The binder covers a mostly helical surface on a type II toxin-antitoxin system VapC family toxin from Pseudomonadota. Leucines and phenylalanines form a hydrophobic patch there, bordered by a proline-containing loop and by arginines, glutamines and glutamates.

Target sequence: MAKLRYLLDLPVLAELTRPAGNRRVFTLFQQQQSACAIGAPASYALLRGVAGMRDGERREQLQAFTAELLLTGPPVLPFDHDAAIWLARADVDQARTRRNWTVLDAQLAAIAASRELVLVTRGAASFAGLADLRVEDWFRP

Starting minibinder, 63 residues: MTPEELVEKYKELAEKSKGELKENVEFKLKFLEEEVKKGSAKENWSYYQYKLFLGEFEEEFNQ

Every structure and effect on binding described here is computed, not measured. Mutations are always in the binder, and target residues are marked as such.

What does F27Y+K28A+F53E+F57P do to the starting design? On the binder's second helix, F27 meets target R23 and F26, while K28 touches target F26 and hydrogen-bonds to the backbone of target P19. On the third, F53 covers target T17, R18, P19 and F26, and F57 rests on target P19.

The predicted loss is large, and the binder can no longer be placed reliably. Charge at a hydrophobic contact and proline within a helix are both plausible causes.

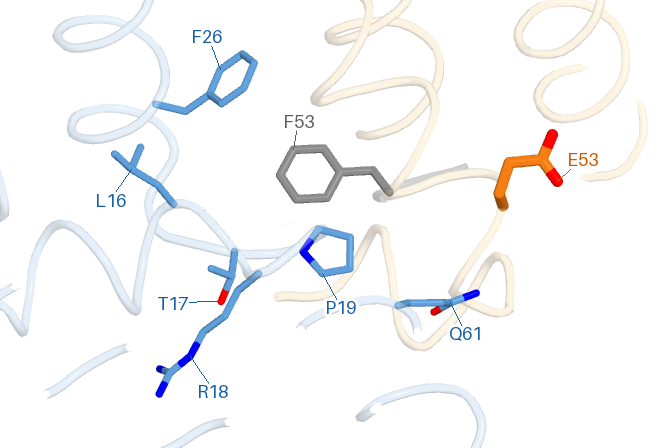
F53E, overlaid on the starting pose near target T17, P19 and F26, with the old side chain gray, the new one orange and target residues blue. The close-ups each come from a single predicted structure, whose polar contacts are dashed; the text goes by what most predictions agree on, which may be fewer bonds.

How does the starting design respond to N44K+E56D? N44 lies against target Q33, while E56 touches target P19 and forms a salt bridge with target R58.

A large predicted gain makes this the best design so far. D56 keeps both partners, K44 grazes target E68 and T72, and binder N24 now meets target A20. A shorter acid may hold the bridge with less flexibility, and lysine may suit the nearby glutamate, but their shares cannot be separated.

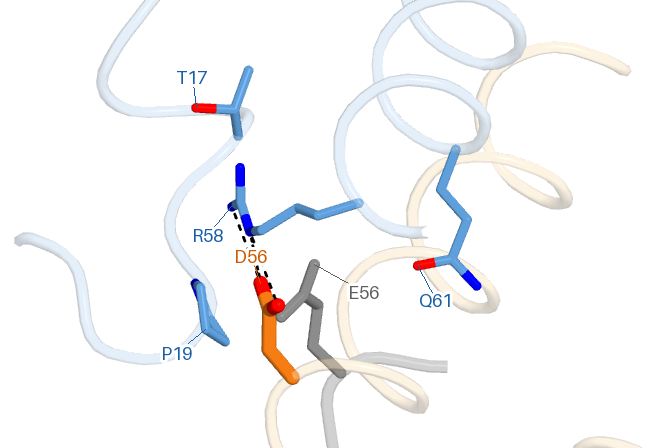
E56D beside target P19 and R58.

What follows from adding E43D+K44Y+G55S? E43 only brushes target Q33, K44 skims target E68 and T72, and G55 has no lasting partner.

The result is a predicted loss. S55 hydrogen-bonds to target Q61, but D43 and Y44 hardly engage, and D56 stops packing against target R58. Removing the positive charge near target E68 may contribute.

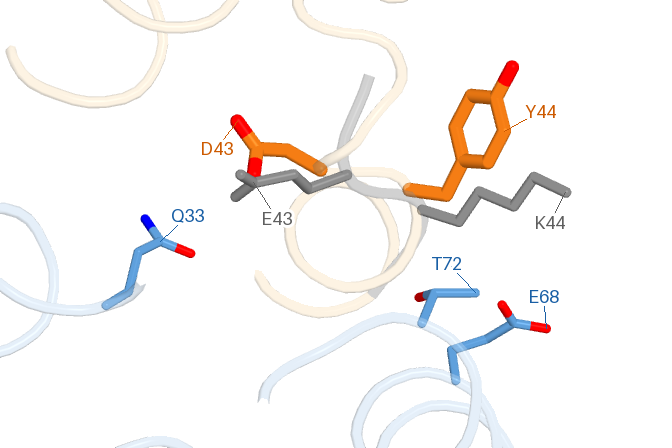
K44Y and E43D near target Q33, E68 and T72.

What about Q49L+G55S, which replaces the same glycine and a glutamine that touches target F65 and hydrogen-bonds to the backbone of target L16?

Predicted binding is about level, so neither mutation stays. L49 contacts target L16, T17, F29 and F65, and S55 touches target Q61. The added hydrophobic contact may just offset the missing hydrogen bond.

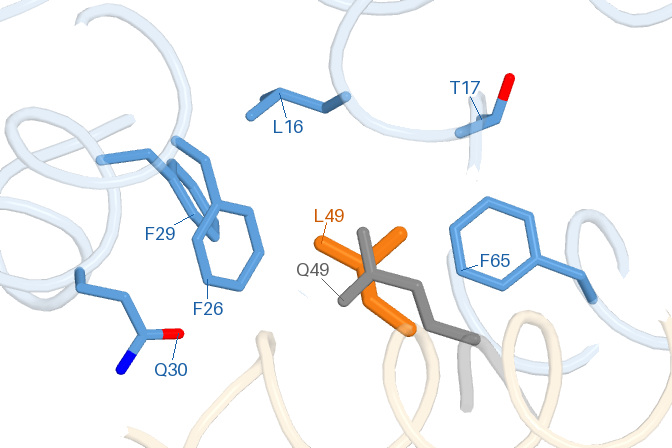
Q49L among target L16, T17, F29 and F65.

How does K44N+Q49I+L52Q+F53S fare? Besides K44 at the edge and Q49 by target L16, it changes L52, which sits against target T17, Q61 and L62, and F53, which spans target L16 through P19 and F26.

It brings a predicted loss. N44 returns to target Q33, I49 and Q52 both meet target T17 and F65, and S53 bonds to the backbone of target T17. Polar residues at 52 and 53 probably cover this surface less well.

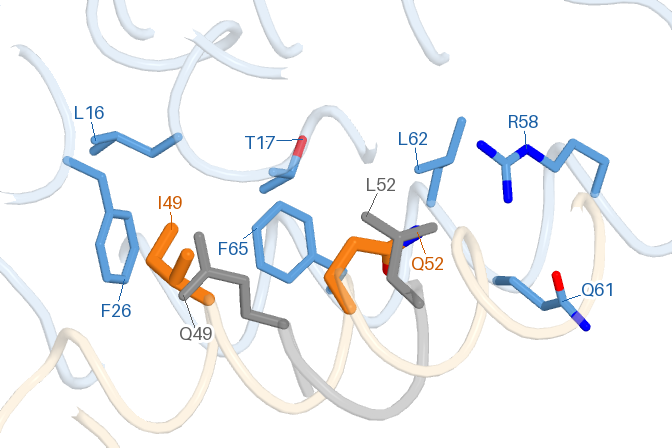
L52Q and Q49I near target L16, T17, L62 and F65.

What happens with Y50F+F53L+G55S, where Y50 leans on target F26, F53 covers the target loop and G55 is unengaged?

The prediction hardly moves, and the set is left behind. F50 keeps target F26, L53 holds target T17, R18 and P19, and S55 hydrogen-bonds to target Q61. Position 53 appears not to need an aromatic ring.

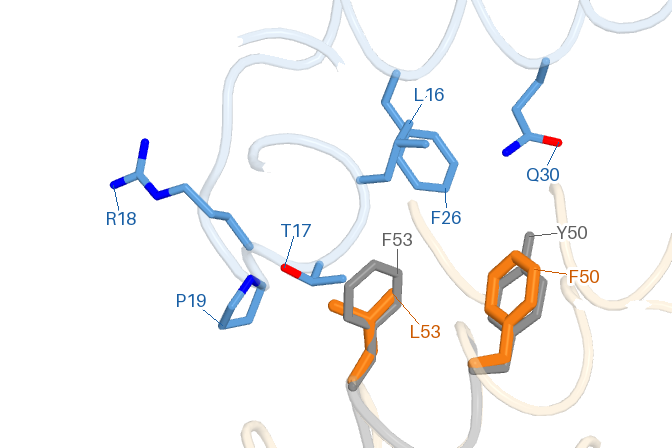
F53L and Y50F by target T17, R18, P19 and F26.

And if the set is Y50F+D56S+F57G? Y50 touches target F26, D56 and F57 both contact target P19, and D56 pairs with target R58.

This time there is a large predicted loss. F50 reaches target F26 and Q30, S56 offers target R58 a hydrogen bond in place of the salt bridge, and G57 loses contact. Since Y50F was tolerated before, the missing charge and the helix-loosening glycine are likelier causes.

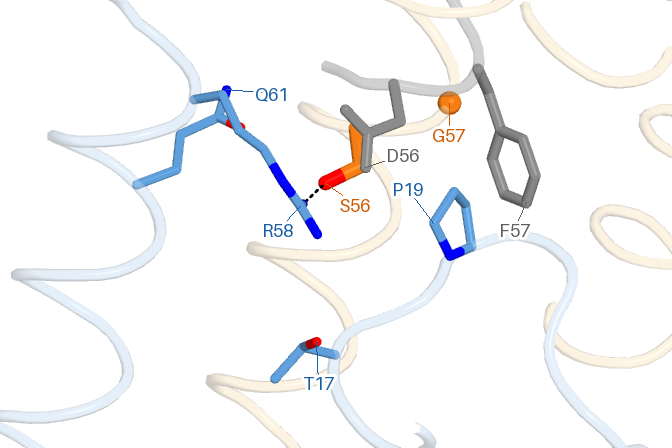
D56S and F57G near target P19 and R58.

Where does F27Y+Y48E+Q49V+F57V lead? F27 lies on target R23 and F26, Y48 on target A64, F65 and E68, Q49 by target L16 and F65, and F57 on target P19.

It leads to a large predicted loss. Y27 adds a hydrogen bond to target T27 and V49 meets target F26 and F65, but E48 sits close to target E68, and V57 lets go of the proline. Charge repulsion and reduced packing could both be responsible.

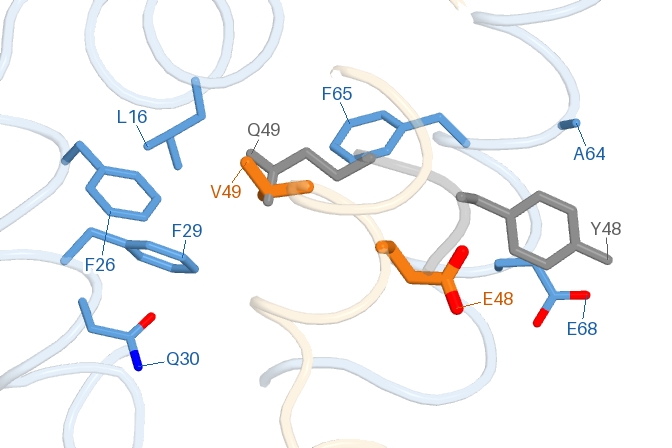
Q49V and Y48E near target F26, F65 and E68.

What does F27Q+K28Q do, given that both old residues touch target F26, with F27 also on target R23 and K28 bonded to the backbone of target P19?

The predicted loss is again large, with no trustworthy bound arrangement. This suggests that one or both residues anchor the second helix.

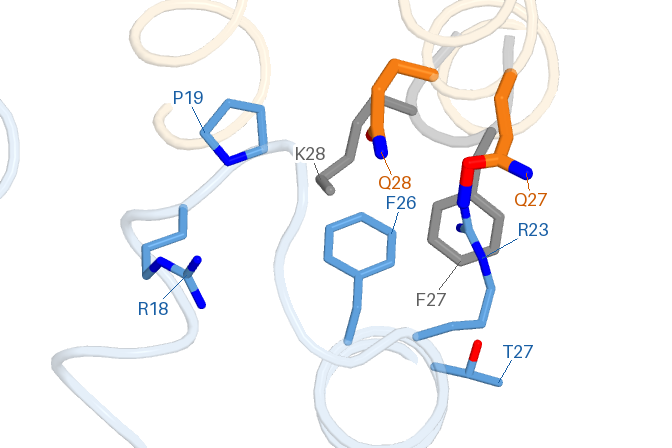
K28Q and F27Q with target P19, R23 and F26.

How about N24Q+K44S+Q49F+F53Q? N24 touches target A20 and hydrogen-bonds to target R23, K44 skims target E68, Q49 bonds to target L16, and F53 covers the target loop.

A predicted loss follows. F49 reaches widely, to target L16, T17, F29, F65 and L69, and Q53 bonds to the backbone of target L16, while Q24 and S44 make only faint contact. Binder W45 leaves target F65 and E68, perhaps displaced by the new ring.

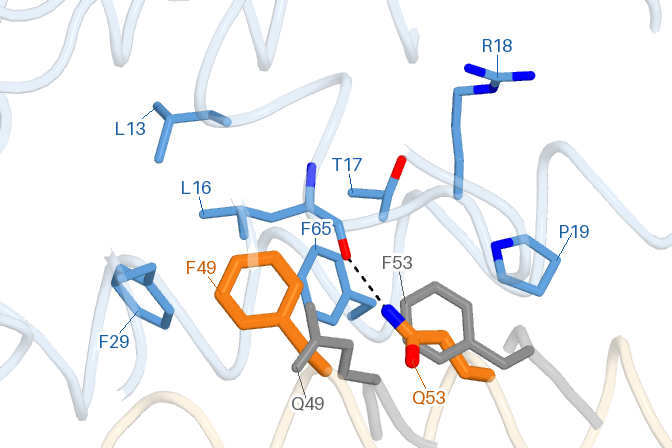
Q49F and F53Q among target L16, P19, F29 and F65.

What comes of Q49M+F53L+G55S, changing the glutamine by target L16 and F65, the ring over the target loop and the unengaged glycine?

It yields a predicted gain and becomes the best design so far. M49 nestles against target L16, F26 and F65, L53 covers target T17 through P19, and S55 brushes target Q61. Binder K28 adds a bond to the backbone of target R18. F53L+G55S made little difference alongside Y50F, so methionine fitting the hydrophobic patch is a plausible, though not isolated, cause.

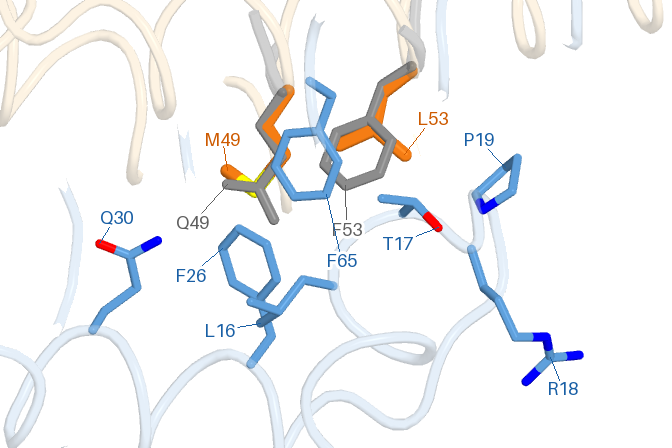
F53L and Q49M by target L16, P19, F26 and F65.

On this new background, what does E34K+S40P+M49L do? E34 and S40 have no stable target partners, while M49 contacts target L16, F26 and F65.

Predicted binding is essentially unchanged, and nothing is kept. L49 retains those partners and adds target T17, while K34 and P40 stay out of contact. Leucine seems a fair substitute for methionine.

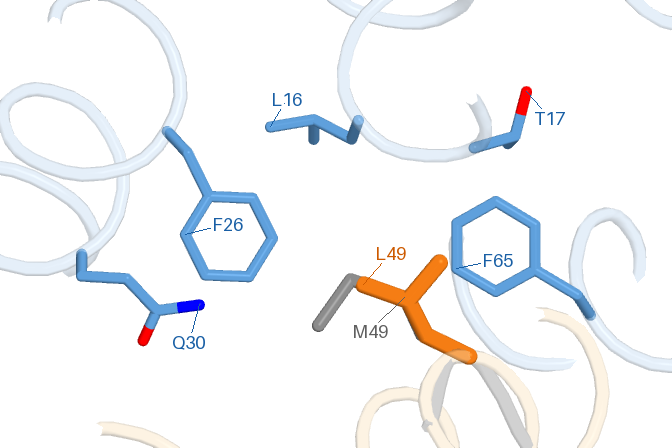
M49L among target L16, T17, F26 and F65.

What is the effect of N24D+E43P+Y50F, with N24 bonded to target R23, E43 grazing target Q33 and Y50 on target F26?

There is no clear predicted gain or loss, so the design stays as it is. D24 forms a salt bridge with target R23, P43 brushes target T72, and F50 keeps its partner. The bridge may be worth little more than the hydrogen bond it replaces.

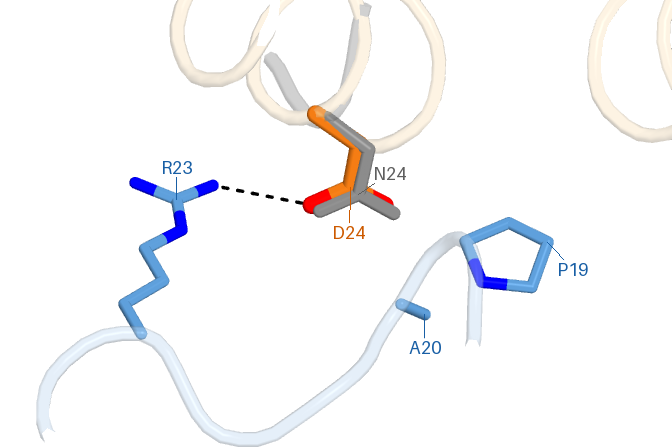
N24D near target A20 and R23.

How does the combination N24D+E34K+M49L compare? It alters the contact with target A20 and R23, a noncontacting glutamate and the methionine in the hydrophobic patch.

The prediction is level again, and the set is dropped. D24 pairs with target R23, while L49 touches only target T17 and F65. These differences may be minor or may cancel.

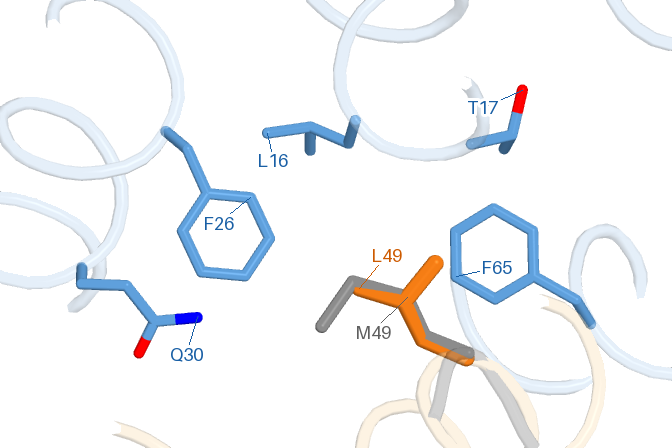
M49L with target L16, T17, F26 and F65.

What does K18E+N24D+Y50F+F57M bring? Binder K18 sits in a loop without steady target contact, while N24, Y50 and F57 meet target R23, F26 and P19 respectively.

The trial ends in a predicted loss. F50 holds its contact and E18 makes none, but D24 only grazes its partners, M57 leaves target P19, and binder K28 loses both bonds to the target backbone. The ring at 57 may help seat the binder on that loop.

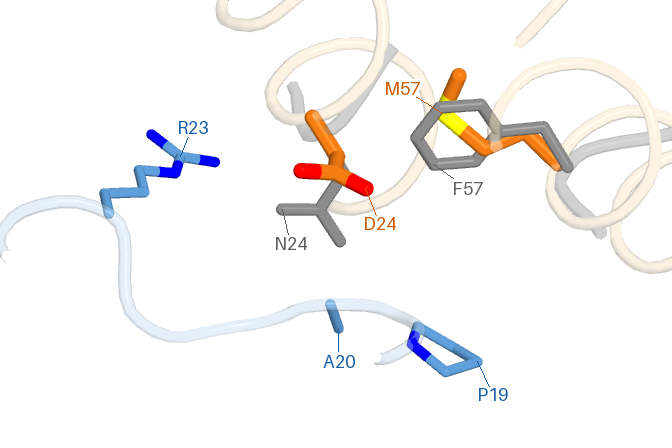
N24D and F57M near target P19, A20 and R23.

What about M49Y+L52F+F57E, where M49 occupies the hydrophobic patch, L52 meets target T17, Q61 and L62, and F57 covers target P19?

A large predicted loss results. Y49 adds a bond to the backbone of target L16, F52 also reaches target R58, and E57 still touches the proline, but binder K28 and L53 lose target R18. Crowding by the larger rings, or charge against proline, may explain it.

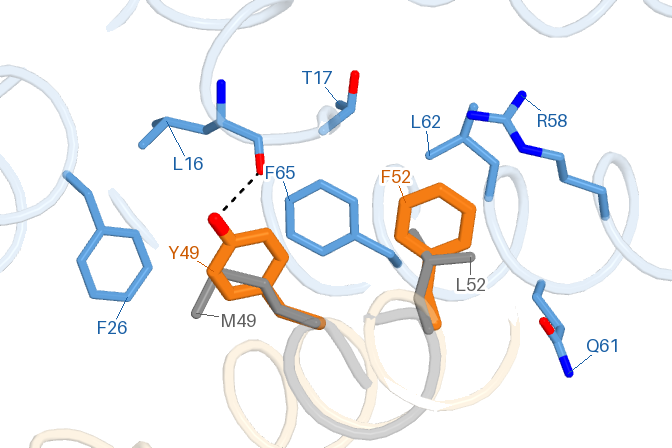
M49Y and L52F among target L16, R58, L62 and F65.

How does K18E+K42I+M49L+Y50F turn out? Binder K18 and K42 are loop residues without lasting target contact, M49 meets target L16, F26 and F65, and Y50 touches target F26.

This is a predicted gain, and all four mutations enter the best design so far. L49 adds target T17, F50 keeps target F26, and binder L52 trades target L62 for F65. E18 and I42 remain out of contact. Since M49L and Y50F each appeared in level trials, the contacts do not readily explain the gain.

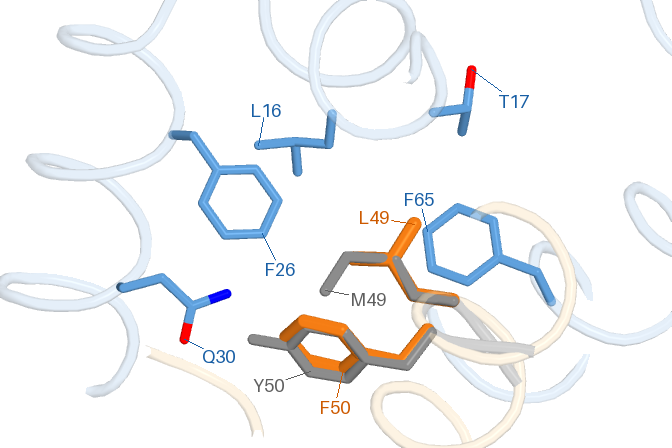
M49L and Y50F by target L16, T17, F26 and F65.

What happens with N24D+L53Q+D56Y? N24 bonds to target R23, L53 covers target T17 through P19, and D56 touches target P19 and pairs with target R58.

The answer is a large predicted loss. D24 bridges to target R23, Q53 bonds to the backbone of target L16, R18 and A20, and Y56 to that of target T17. These bonds apparently cannot replace the leucine's packing and the salt bridge to target R58.

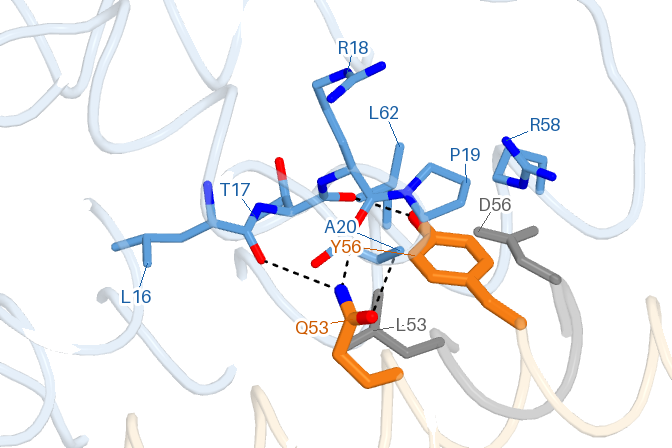
L53Q and D56Y near target T17, R18, P19 and R58.

The best design overall carries K18E+K42I+N44K+Q49L+Y50F+F53L+G55S+E56D, with a confidently modelled interface and a large predicted gain over the start.

Final sequence: MTPEELVEKYKELAEKSEGELKENVEFKLKFLEEEVKKGSAIEKWSYYLFKLLLSDFEEEFNQ

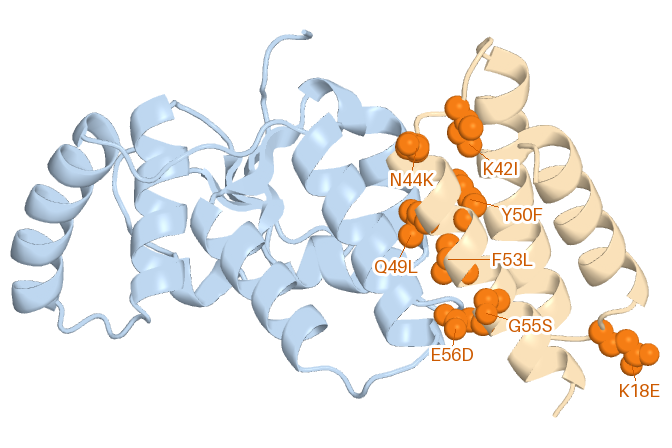
The final complex, with the target pale blue, the binder pale orange and side chains that differ from the start as orange spheres.

The predictions favor a binder that lays hydrophobic side chains from two helices across this target. On the second helix, F27, K28 and F31 surround target F26, with the lysine also bonding to the backbone of target P19. On the third, W45, Y48, F50 and L52 flank position 49, where methionine or leucine suits target L16, F26 and F65. The target loop is best covered by leucine or phenylalanine at 53 and phenylalanine at 57. Around the edge, the favored design puts aspartate at 56 against target R58, lysine at 44 by target E68, and asparagine at 24 by target R23.

The predictions disfavor polar residues at 53, an acid at 48, losing the acid at 56, and the tested replacements of F27, K28, L52 and F57, although all were tried alongside other mutations. On this surface, extra hydrogen bonds are not expected to make up for lost hydrophobic cover.